Student: The target is Transposase InsH N-terminal domain-containing protein, from Bradyrhizobium.

Target sequence: MVRQGLCHEPLLQAISDFLDDQKDIIDQVRGDLTRGLKKAETGRSGLTPQQVLRSLVLMRVKNWNYRELRERIADGCTLRQFTDFYCLPVSRHDAFHRGFNRLTPERLKEINDLVVRAAVELGLEDG

Starting antibody Fv, numbered sequentially along each chain: VH: EVQLVESGGGLIQPGGSLRLSCAASGLTYYNPPMSWVRQAPGKGLEWVSVIQLFDKTQYADSVKGRFTISRDNSKNTLYLQMNSLRAEDTAVYYCARDDGESYSWGQGTLVTVSS VL: DIQMTQSPSSLSASVGDRVTITCQASQDIDDYLNWYQQKPGKAPKLLIYDATNLQTGVPSRFSGSGSGTDFTFTISSLQPEDIATYYCQQLYDTPYTFGQGTRLEIK

In silico complex, binder last:
């Protein structure tokens, strides 16, 4: 059961459906998050690639700052499902900072373009 | 680690304009929140402006409409365009960068606004 | 705007003393508060983030506590190199205001 509660968020539902089919984007995000790290020598910290990607998309869609993003994900099942947190503890804002700061400008543009395209297909304007 | 170097400060008359730059060097992550903070001589720290992801910007009321924060991610450089300068804008201007693992400050650049 | 009131404005203490500085926010800011050290002629340096977390590389004699509106910064055993001005800053909401600073001197 992936993300059943998105029926009241049509833009997020559309993006979620797209991301569920897109292994390349997740692999690219994973590459950004692991660049320059040695798995055996560095502690794992922060968000998974799915959590990073989906939380960034959510931040862009809702135009939230880091504090708002974390609080809104923590408060609701729908956003926990979208961001791949489900029932797990929601990370502190600094983990979002670290994850987002590792993404390349090309990744950020790709994610922004995805949000814009989904909004156009739904007849919405991107902000 | 990451080093921040400000430049562009100097002496200017009231009503004038200056553009400050803050160059980041070393291994950096992309698109961290970056800020300008100023300190008038003998005074405390005052937050001026921030630029965040997707180039969202916010300003202190005292500079809103006169100052513009921007950045060029391809050059890892933050800018502050300061217009309609006033005597009370005299300060050392620091840039600061929050990459989630550290909070780095530059050494500052002095702006003096005097007749 | 969130006002940050820092106490005391200045403080003199002897090497080895326990030093306490407080910062009070005009509204609940949860734990979105940083503490900085600024030595004369230098840029500020982050010591404590999110009210209680010691920044990497900062000596363990520095600590922070509190949440909501009342925050405390402590140096457990003052050293000569701790001469500086100390600032708190809230990062809950813009403008991200600083306290007015505490100048610390060694007797």
């Amino acid at each position: 059961m992936v993300r059943q509660g998105l029926c009241h968020e049509p833009l997020l539902q559309a993006i979620s459906d797209f991301l569920d089919d897109q292994k390349d984007i997740i692999d690219q995000v994973r590459g950004d998050l692991t660049r320059g790290l040695k798995k055996a020598e560095t502690g794992r910290s922060g968000l998974t690639p799915q959590q990073v990607l989906r939380s960034l998309v959510l931040m862009r869609v809702k135009n939230w700052n880091y504090r708002e993003l974390r609080e809104r994900i923590a408060d609701g099942c729908t956003l926990r499902q979208f961001t791949d947190f489900y029932c797990l503890p929601v990370s502190r804002h600094d983990a979002f900072h670290r994850g987002f700061n590792r993404l390349t400008p090309e990744r950020l543009k790709e994610i922004n373009d995805l949000v814009v395209r989904a909004a156009v297909e739904l007849g919405l304007e991107d902000g | 680690e990451v080093q921040l170097v400000e430049s562009g400060g100097g002496l200017i008359q009231p009503g004038g304009s200056l553009r400050l730059s803050c160059a980041a060097s070393g291994l950096t992550y992309y698109n961290p929140p970056m800020s300008w903070v100023r300190q008038a001589p003998g005074k405390g720290l005052e937050w001026v402006s921030v630029i965040q992801l997707f180039d969202k910007t916010q300003y202190a009321d005292s500079v809103k409409g006169r100052f513009t924060i921007s950045r060029d991610n391809s050059k890892n450089t933050l800018y502050l365009q300061m217009n309609s300068l006033r005597a009370e804008d005299t300060a050392v201007y620091y840039c600061a960068r929050d990459d989630g693992e550290s909070y780095s400050w530059g050494q500052g650049t002095l702006v003096t606004v005097s007749s | 705007d969130i006002q940050m009131t820092q106490s005391p404005s200045s403080l003199s203490a002897s090497v080895g003393d326990r030093v306490t500085i407080t910062c009070q926010a005009s509204q609940d800011i949860d734990d979105y508060l940083n503490w900085y050290q600024q030595k004369p002629g230098k840029a500020p340096k982050l010591l404590i983030y999110d009210a209680t977390n010691l920044q990497t590389g900062v000596p363990s004699r520095f600590s922070g506590s509190g949440s909501g509106t009342d925050f405390t910064f402590t140096i457990s055993s003052l050293q000569p190199e701790d001469i500086a001005t100390y600032y708190c800053q809230q990062l809950y909401d813009t403008p991200y205001t600083f306290g007015q600073g505490t100048r610390l001197e060694i007797k």

Tutor: Every structure and every gain, loss or neutral result here is a computational estimate, not a measurement.

Student: The first candidate combines heavy-chain K56L and G100Q. Lys56 rests against target Asn63, and Gly100 grazes target Asp94, His97, Arg98 and Asn101. What happens?

Tutor: Predicted binding is much weaker, and no reliable complex emerges. Losing a charge or crowding the glycine's space could be responsible. The starting design stays.

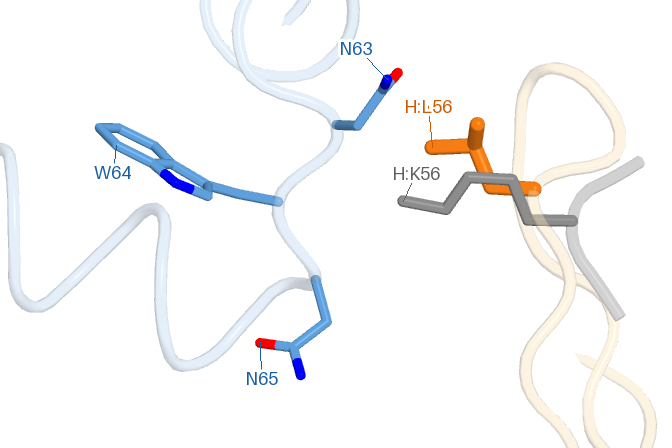
Heavy-chain K56L near target Asn63, Trp64 and Asn65, with the old side chain gray, the new one orange and target residues blue. Here and below, any dashes link polar atoms that lie close in one sampled model; the text counts only contacts that most of the models share.

Student: What about heavy-chain Y29Q and Q58E? Tyr29 brushes target Asn101 and Arg102, while Gln58 has no lasting contact.

Tutor: The pair is computed to be favorable, making this the best design so far. Gln29 lies against target Asn101, Glu58 stays clear, and heavy-chain Leu53 gains target Met59. The hydrophobic contact may help, but neither change can be credited alone.

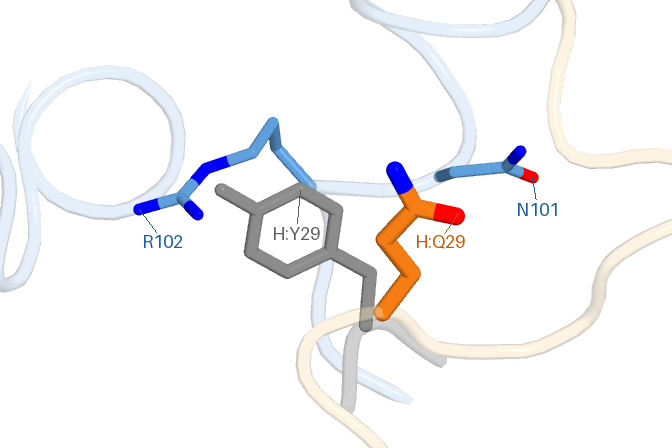
Heavy-chain Y29Q beside target Asn101 and Arg102.

Student: Next come heavy-chain Y30P and G100F. Tyr30 shares a backbone hydrogen bond with target Asn101 and touches Thr104 and Pro105; Gly100 skims target Asp94 and His97.

Tutor: Predicted affinity is far lower, so both are dropped. Pro30 keeps the packing but loses the hydrogen bond, and Phe100 meets target His93, Asp94 and His97. Meanwhile, heavy-chain Pro33 loses target Tyr66, and Leu53 loses target Met59 and Phe100. A stiffer loop or added bulk may displace these hydrophobic contacts.

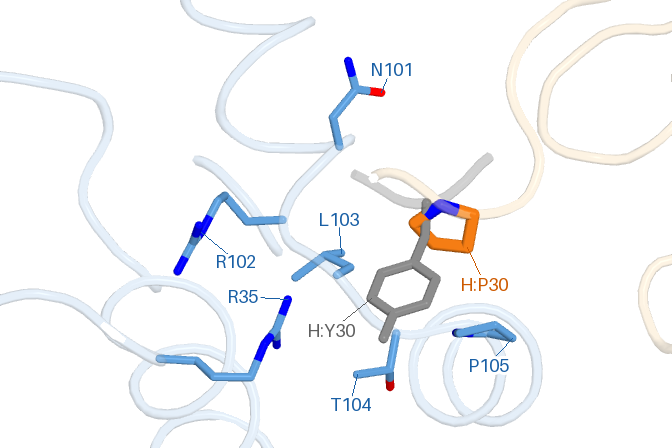
Heavy-chain Y30P near target Asn101, Thr104 and Pro105.

Student: And heavy-chain K56S with light-chain Y32E? Lys56 now hydrogen-bonds to the target's Asn63 backbone and forms a salt bridge with its Glu68. Tyr32 lies against target Arg67 and His93.

Tutor: This candidate is greatly inferior by the score and is set aside. Its placement is uncertain. Serine lacks lysine's reach and charge, and glutamate lacks tyrosine's flat ring, so either loss could matter.

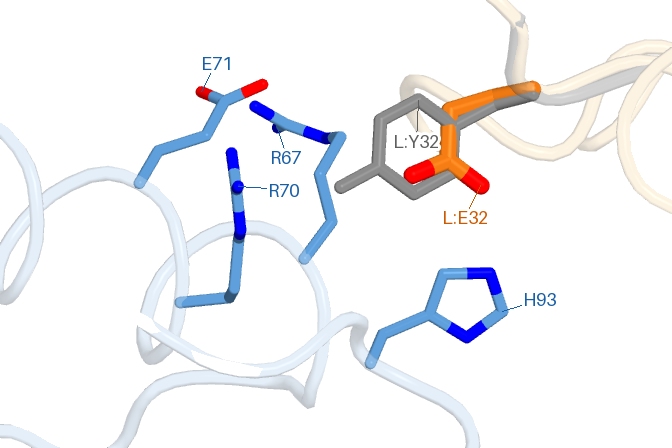
Light-chain Y32E, laid onto the earlier design's pose, near target Arg67, Arg70, Glu71 and His93.

Student: How do heavy-chain Y30M and light-chain Y92Q fare? Tyr30 contacts target Asn101, Thr104 and Pro105. Tyr92 packs against target Arg67 and hydrogen-bonds to it through its own backbone.

Tutor: They are computed to be strongly unfavorable, and neither is kept. No dependable binding arrangement appears. Flexible side chains may replace the rings poorly, though the two effects cannot be separated.

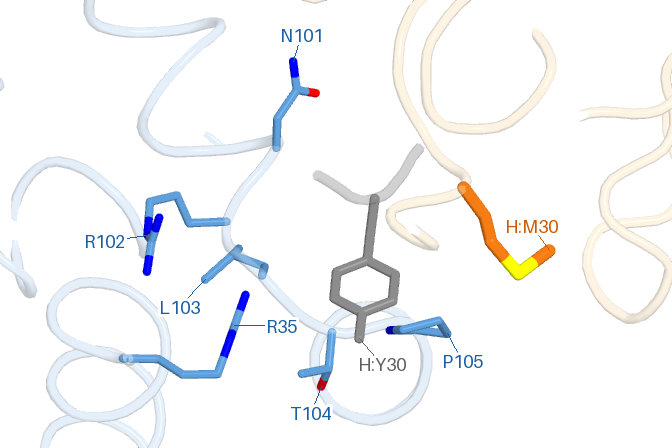
Heavy-chain Y30M near target Asn101, Thr104 and Pro105.

Student: Consider heavy-chain E101D with light-chain I29V. Glu101 makes a salt bridge with target Arg98 but sits near the like-charged target Asp94. Ile29 has no stable target contact.

Tutor: Predicted affinity is higher, and both changes join the best design so far. Asp101 only grazes target Arg98, Val29 stays off the target, and heavy-chain Lys56 loses its bridge to target Glu68. The shorter acid may ease repulsion from Asp94, but the contacts do not clearly explain the gain.

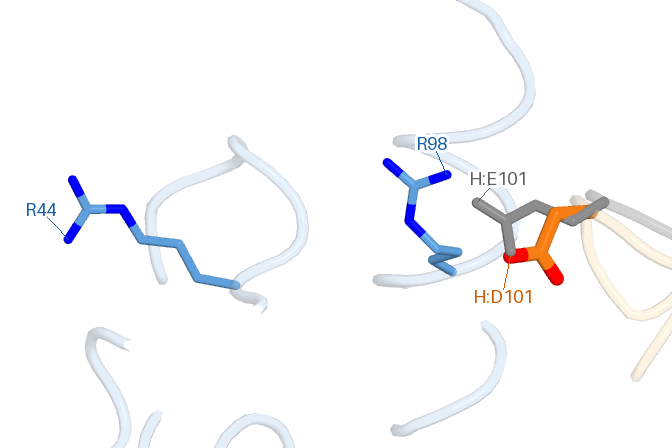
Heavy-chain E101D near target Arg44 and Arg98.

Student: What if heavy-chain Q29Y restores the original tyrosine? Gln29 currently leans on target Asn101.

Tutor: Predicted binding is essentially unchanged, so Gln29 stays. Tyr29 hydrogen-bonds to target Arg35 and touches Thr104 and Pro105. Heavy-chain Tyr30 now packs against target Asn101 but loses its backbone bond there and its contacts with Leu103 and Thr104. The gains and losses may cancel.

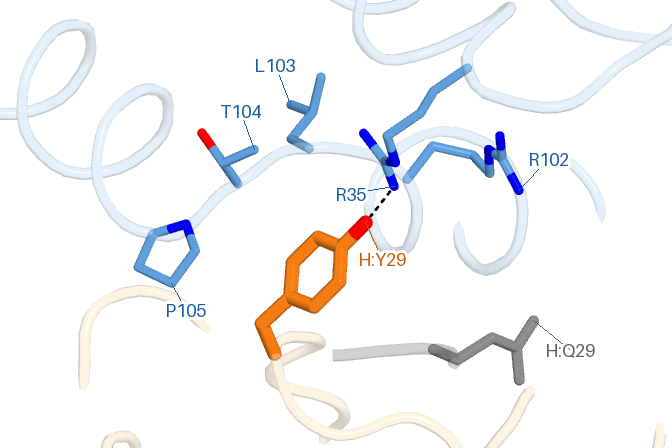
Heavy-chain Q29Y, with the old binder laid onto the new pose, near target Arg35, Thr104 and Pro105.

Student: What does light-chain Y32D do alone? It replaces the ring lying against target Arg67 and His93.

Tutor: It is computed to be highly unfavorable, so Tyr32 remains. The antibody has no convincing placement. An acid might seem suited to arginine, but this site probably needs the ring's broad surface, which fits the earlier glutamate result too.

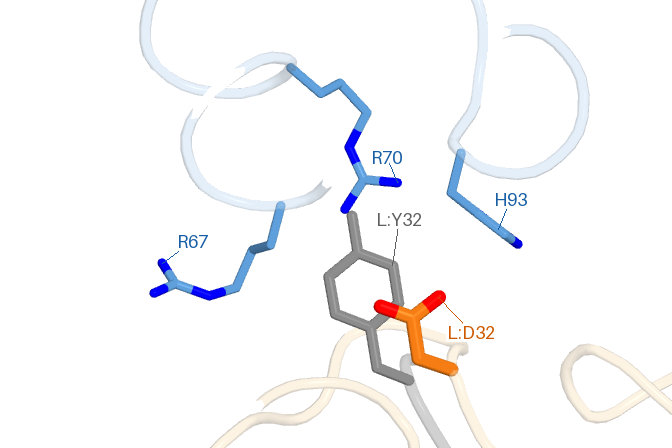
Light-chain Y32D near target Arg67, Arg70 and His93.

Student: How about heavy-chain K56W and G100T? Lys56 touches target Asn63 and bonds to its backbone, while Gly100 hardly reaches target Asp94 and His97.

Tutor: Predicted binding is far weaker, and both are discarded. The complex cannot be modelled with confidence. Tryptophan is bulky and uncharged, and branched threonine could restrict a loop that relies on glycine's flexibility.

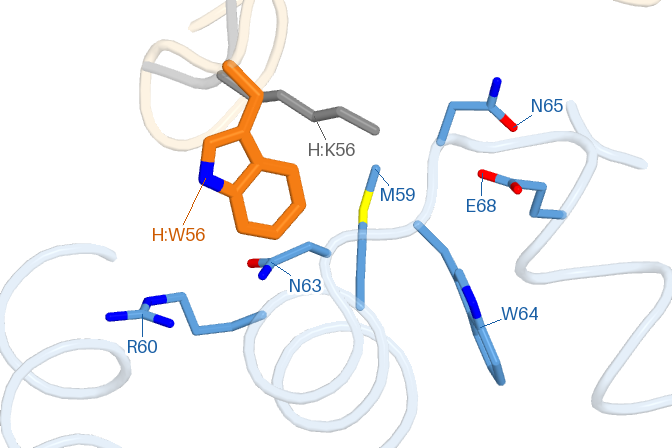
Heavy-chain K56W near target Asn63, Asn65 and Glu68.

Student: And heavy-chain K56R alone, replacing that same lysine at target Asn63?

Tutor: It is superior by the score and becomes the best design so far. Arg56 keeps the Asn63 contacts and restores the salt bridge to target Glu68. Heavy-chain Phe54 gains target Met59 and light-chain Asp93 pairs with target Arg67, although heavy-chain Tyr30 loses its contacts with target Asn101, Leu103 and Thr104. Arginine's long, branched, charged end probably serves both the backbone and the acid at once.

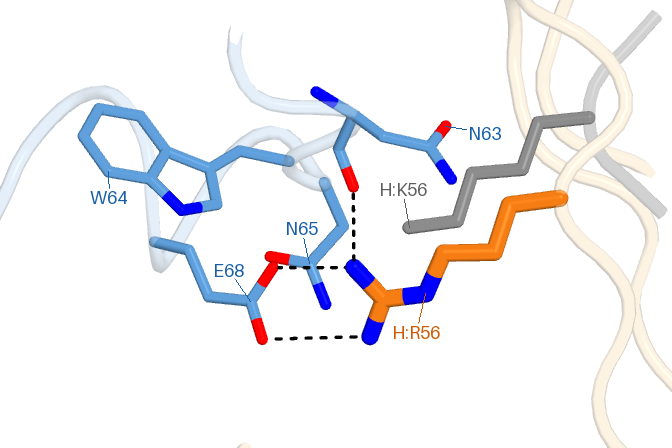
Heavy-chain K56R beside target Asn63, Trp64, Asn65 and Glu68.

Student: Next are heavy-chain D101Q and light-chain D93V. In this design, Asp101 forms a salt bridge with target Arg98, and Asp93 with target Arg67.

Tutor: Predicted affinity is much lower, so both aspartates stay. Gln101 hydrogen-bonds to target Asp94, and Val93 has no lasting contact. Light-chain Tyr32 and Tyr96 gain hydrogen bonds to target Glu71 and Asn65, respectively. These neutral bonds apparently cannot make up for the lost charge pairs.

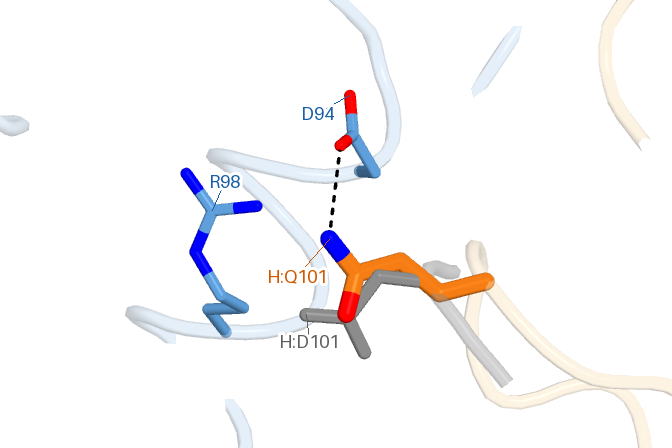
Heavy-chain D101Q near target Asp94 and Arg98.

Student: What about heavy-chain R56L and D98L? Arg56 engages target Asn63 and Glu68, whereas Asp98 only brushes target His97.

Tutor: The candidate is markedly inferior by the score and is not kept. Leu56 touches target Asn63 without the hydrogen bond or salt bridge, and Leu98 rests on target His97. Heavy-chain Phe54 loses target Met59, and light-chain Asp50 stops packing against target His93. Leucine seems a poor substitute for arginine's polar bonds, though D98L may contribute.

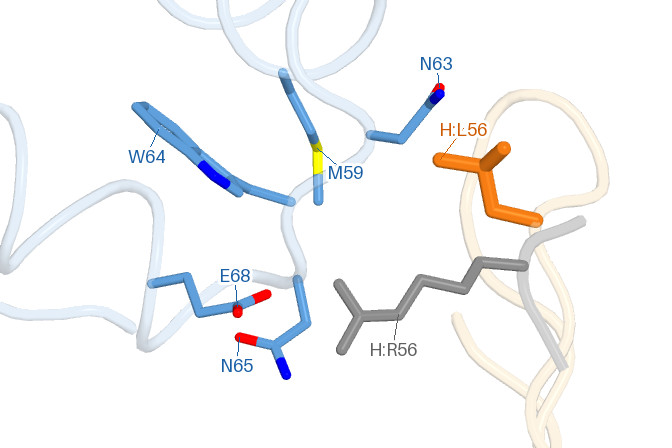
Heavy-chain R56L near target Asn63 and Glu68.

Student: What does heavy-chain Q29Y do with Arg56 in place? Gln29 now only skims target Asn101.

Tutor: The computed effect is about neutral, and Gln29 is retained. Tyr29 settles against target Arg35 and Pro105 without evident benefit, suggesting that this position tolerates either residue.

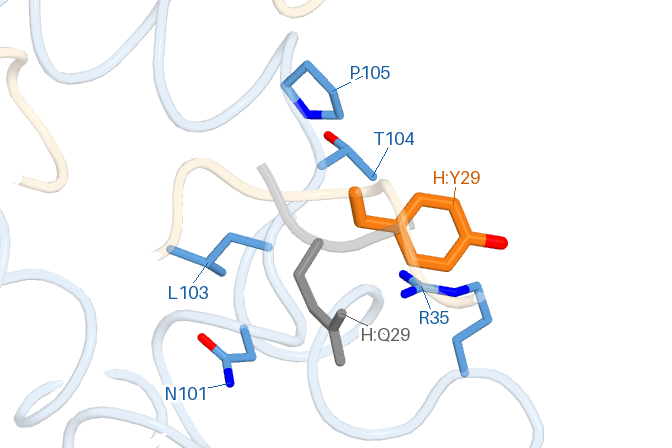
Heavy-chain Q29Y near target Arg35, Asn101 and Pro105.

Student: And light-chain Y92F? Tyr92 has its packing and backbone hydrogen bond with target Arg67.

Tutor: Predicted binding is weaker, so tyrosine stays. Phe92 makes no steady contact, and light-chain Asp93 loses its bridge to target Arg67. Only a hydroxyl is removed, and the lost hydrogen bond came from the backbone, so the hydroxyl may help indirectly by positioning the loop.

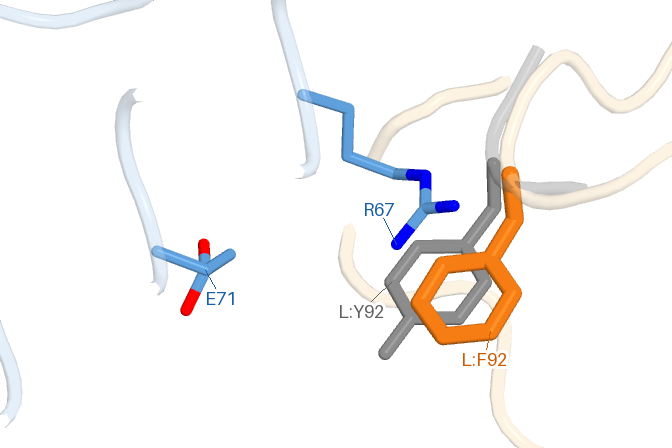
Light-chain Y92F near target Arg67 and Glu71.

Student: How do heavy-chain Q52Y and F54Q compare? Gln52 grazes target Asn65, and Phe54 sits against target Leu56, Met59 and Arg60.

Tutor: Together they are computed to be very unfavorable and are rejected. No trustworthy complex forms in the prediction. Glutamine probably covers that largely hydrophobic helical patch poorly, and Tyr52 might also crowd the interface.

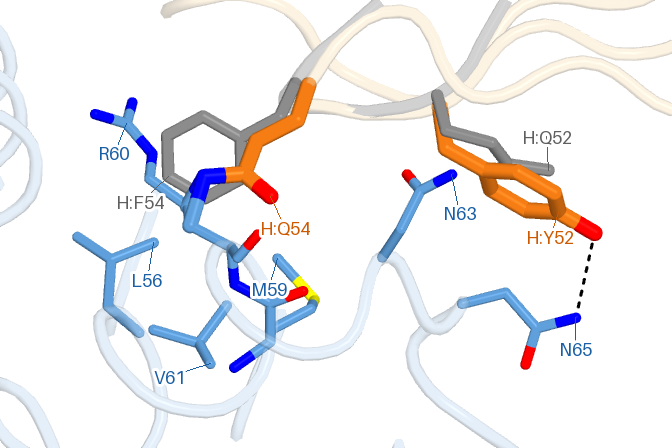
Heavy-chain F54Q and Q52Y near target Leu56, Met59, Arg60 and Asn65.

Student: What about heavy-chain F54E with light-chain Y32E? Phe54 covers that same patch, and Tyr32 covers target Arg67 and His93.

Tutor: Predicted affinity is far lower, and neither change is carried forward. The binding position is again unresolved. Both swaps trade a ring for an acid, but since an acid at light-chain 32 already does badly alone, the cost of F54E is uncertain.

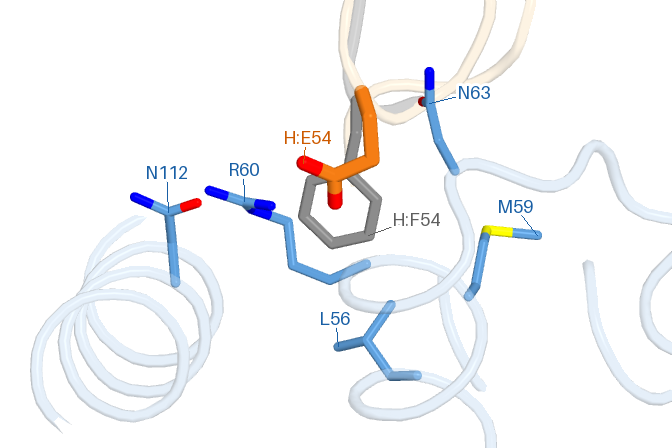
Heavy-chain F54E, laid onto the earlier design's pose, near target Leu56, Met59 and Arg60.

Student: Which design is best overall?

Tutor: The one carrying heavy-chain Y29Q, K56R, Q58E and E101D with light-chain I29V. Its predicted binding is much stronger than the starting design's, and its interface is modelled confidently.

Final sequences: VH: EVQLVESGGGLIQPGGSLRLSCAASGLTQYNPPMSWVRQAPGKGLEWVSVIQLFDRTEYADSVKGRFTISRDNSKNTLYLQMNSLRAEDTAVYYCARDDGDSYSWGQGTLVTVSS VL: DIQMTQSPSSLSASVGDRVTITCQASQDVDDYLNWYQQKPGKAPKLLIYDATNLQTGVPSRFSGSGSGTDFTFTISSLQPEDIATYYCQQLYDTPYTFGQGTRLEIK

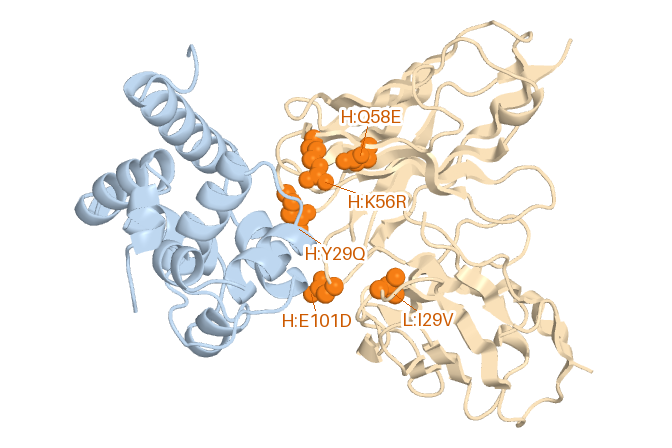
The whole final complex, with the target pale blue, the binder pale orange and side chains that differ from the start as orange spheres.

Student: So what does this target want from a binder?

Tutor: The predictions favor hydrophobic packing supported by well-placed charges. Heavy-chain Leu53 and Phe54 cover the target patch of Leu56, Met59, Arg60, Tyr66 and Phe100, with heavy-chain Pro33 against target Tyr66 and His97, and heavy-chain Tyr30 against target Leu108. Heavy-chain 56 favors a long, positive side chain, with arginine ahead of lysine, to reach target Asn63 and Glu68.

Light-chain 32 and 92 favor tyrosines around target Arg67. Aspartates at heavy-chain 101, light-chain 31 and light-chain 93 pair with target Arg98, Arg92 and Arg67, respectively, while light-chain Asp50 hydrogen-bonds to target His93. Heavy-chain 29 accepts glutamine or tyrosine.

The clearest things to avoid are an acid at light-chain 32 and losing the hydroxyl at light-chain 92. The predictions also disfavor enlarging heavy-chain Gly100, replacing heavy-chain Tyr30 or Phe54, and neutralizing heavy-chain 56, heavy-chain 101 or light-chain 93, though that evidence comes only from paired changes.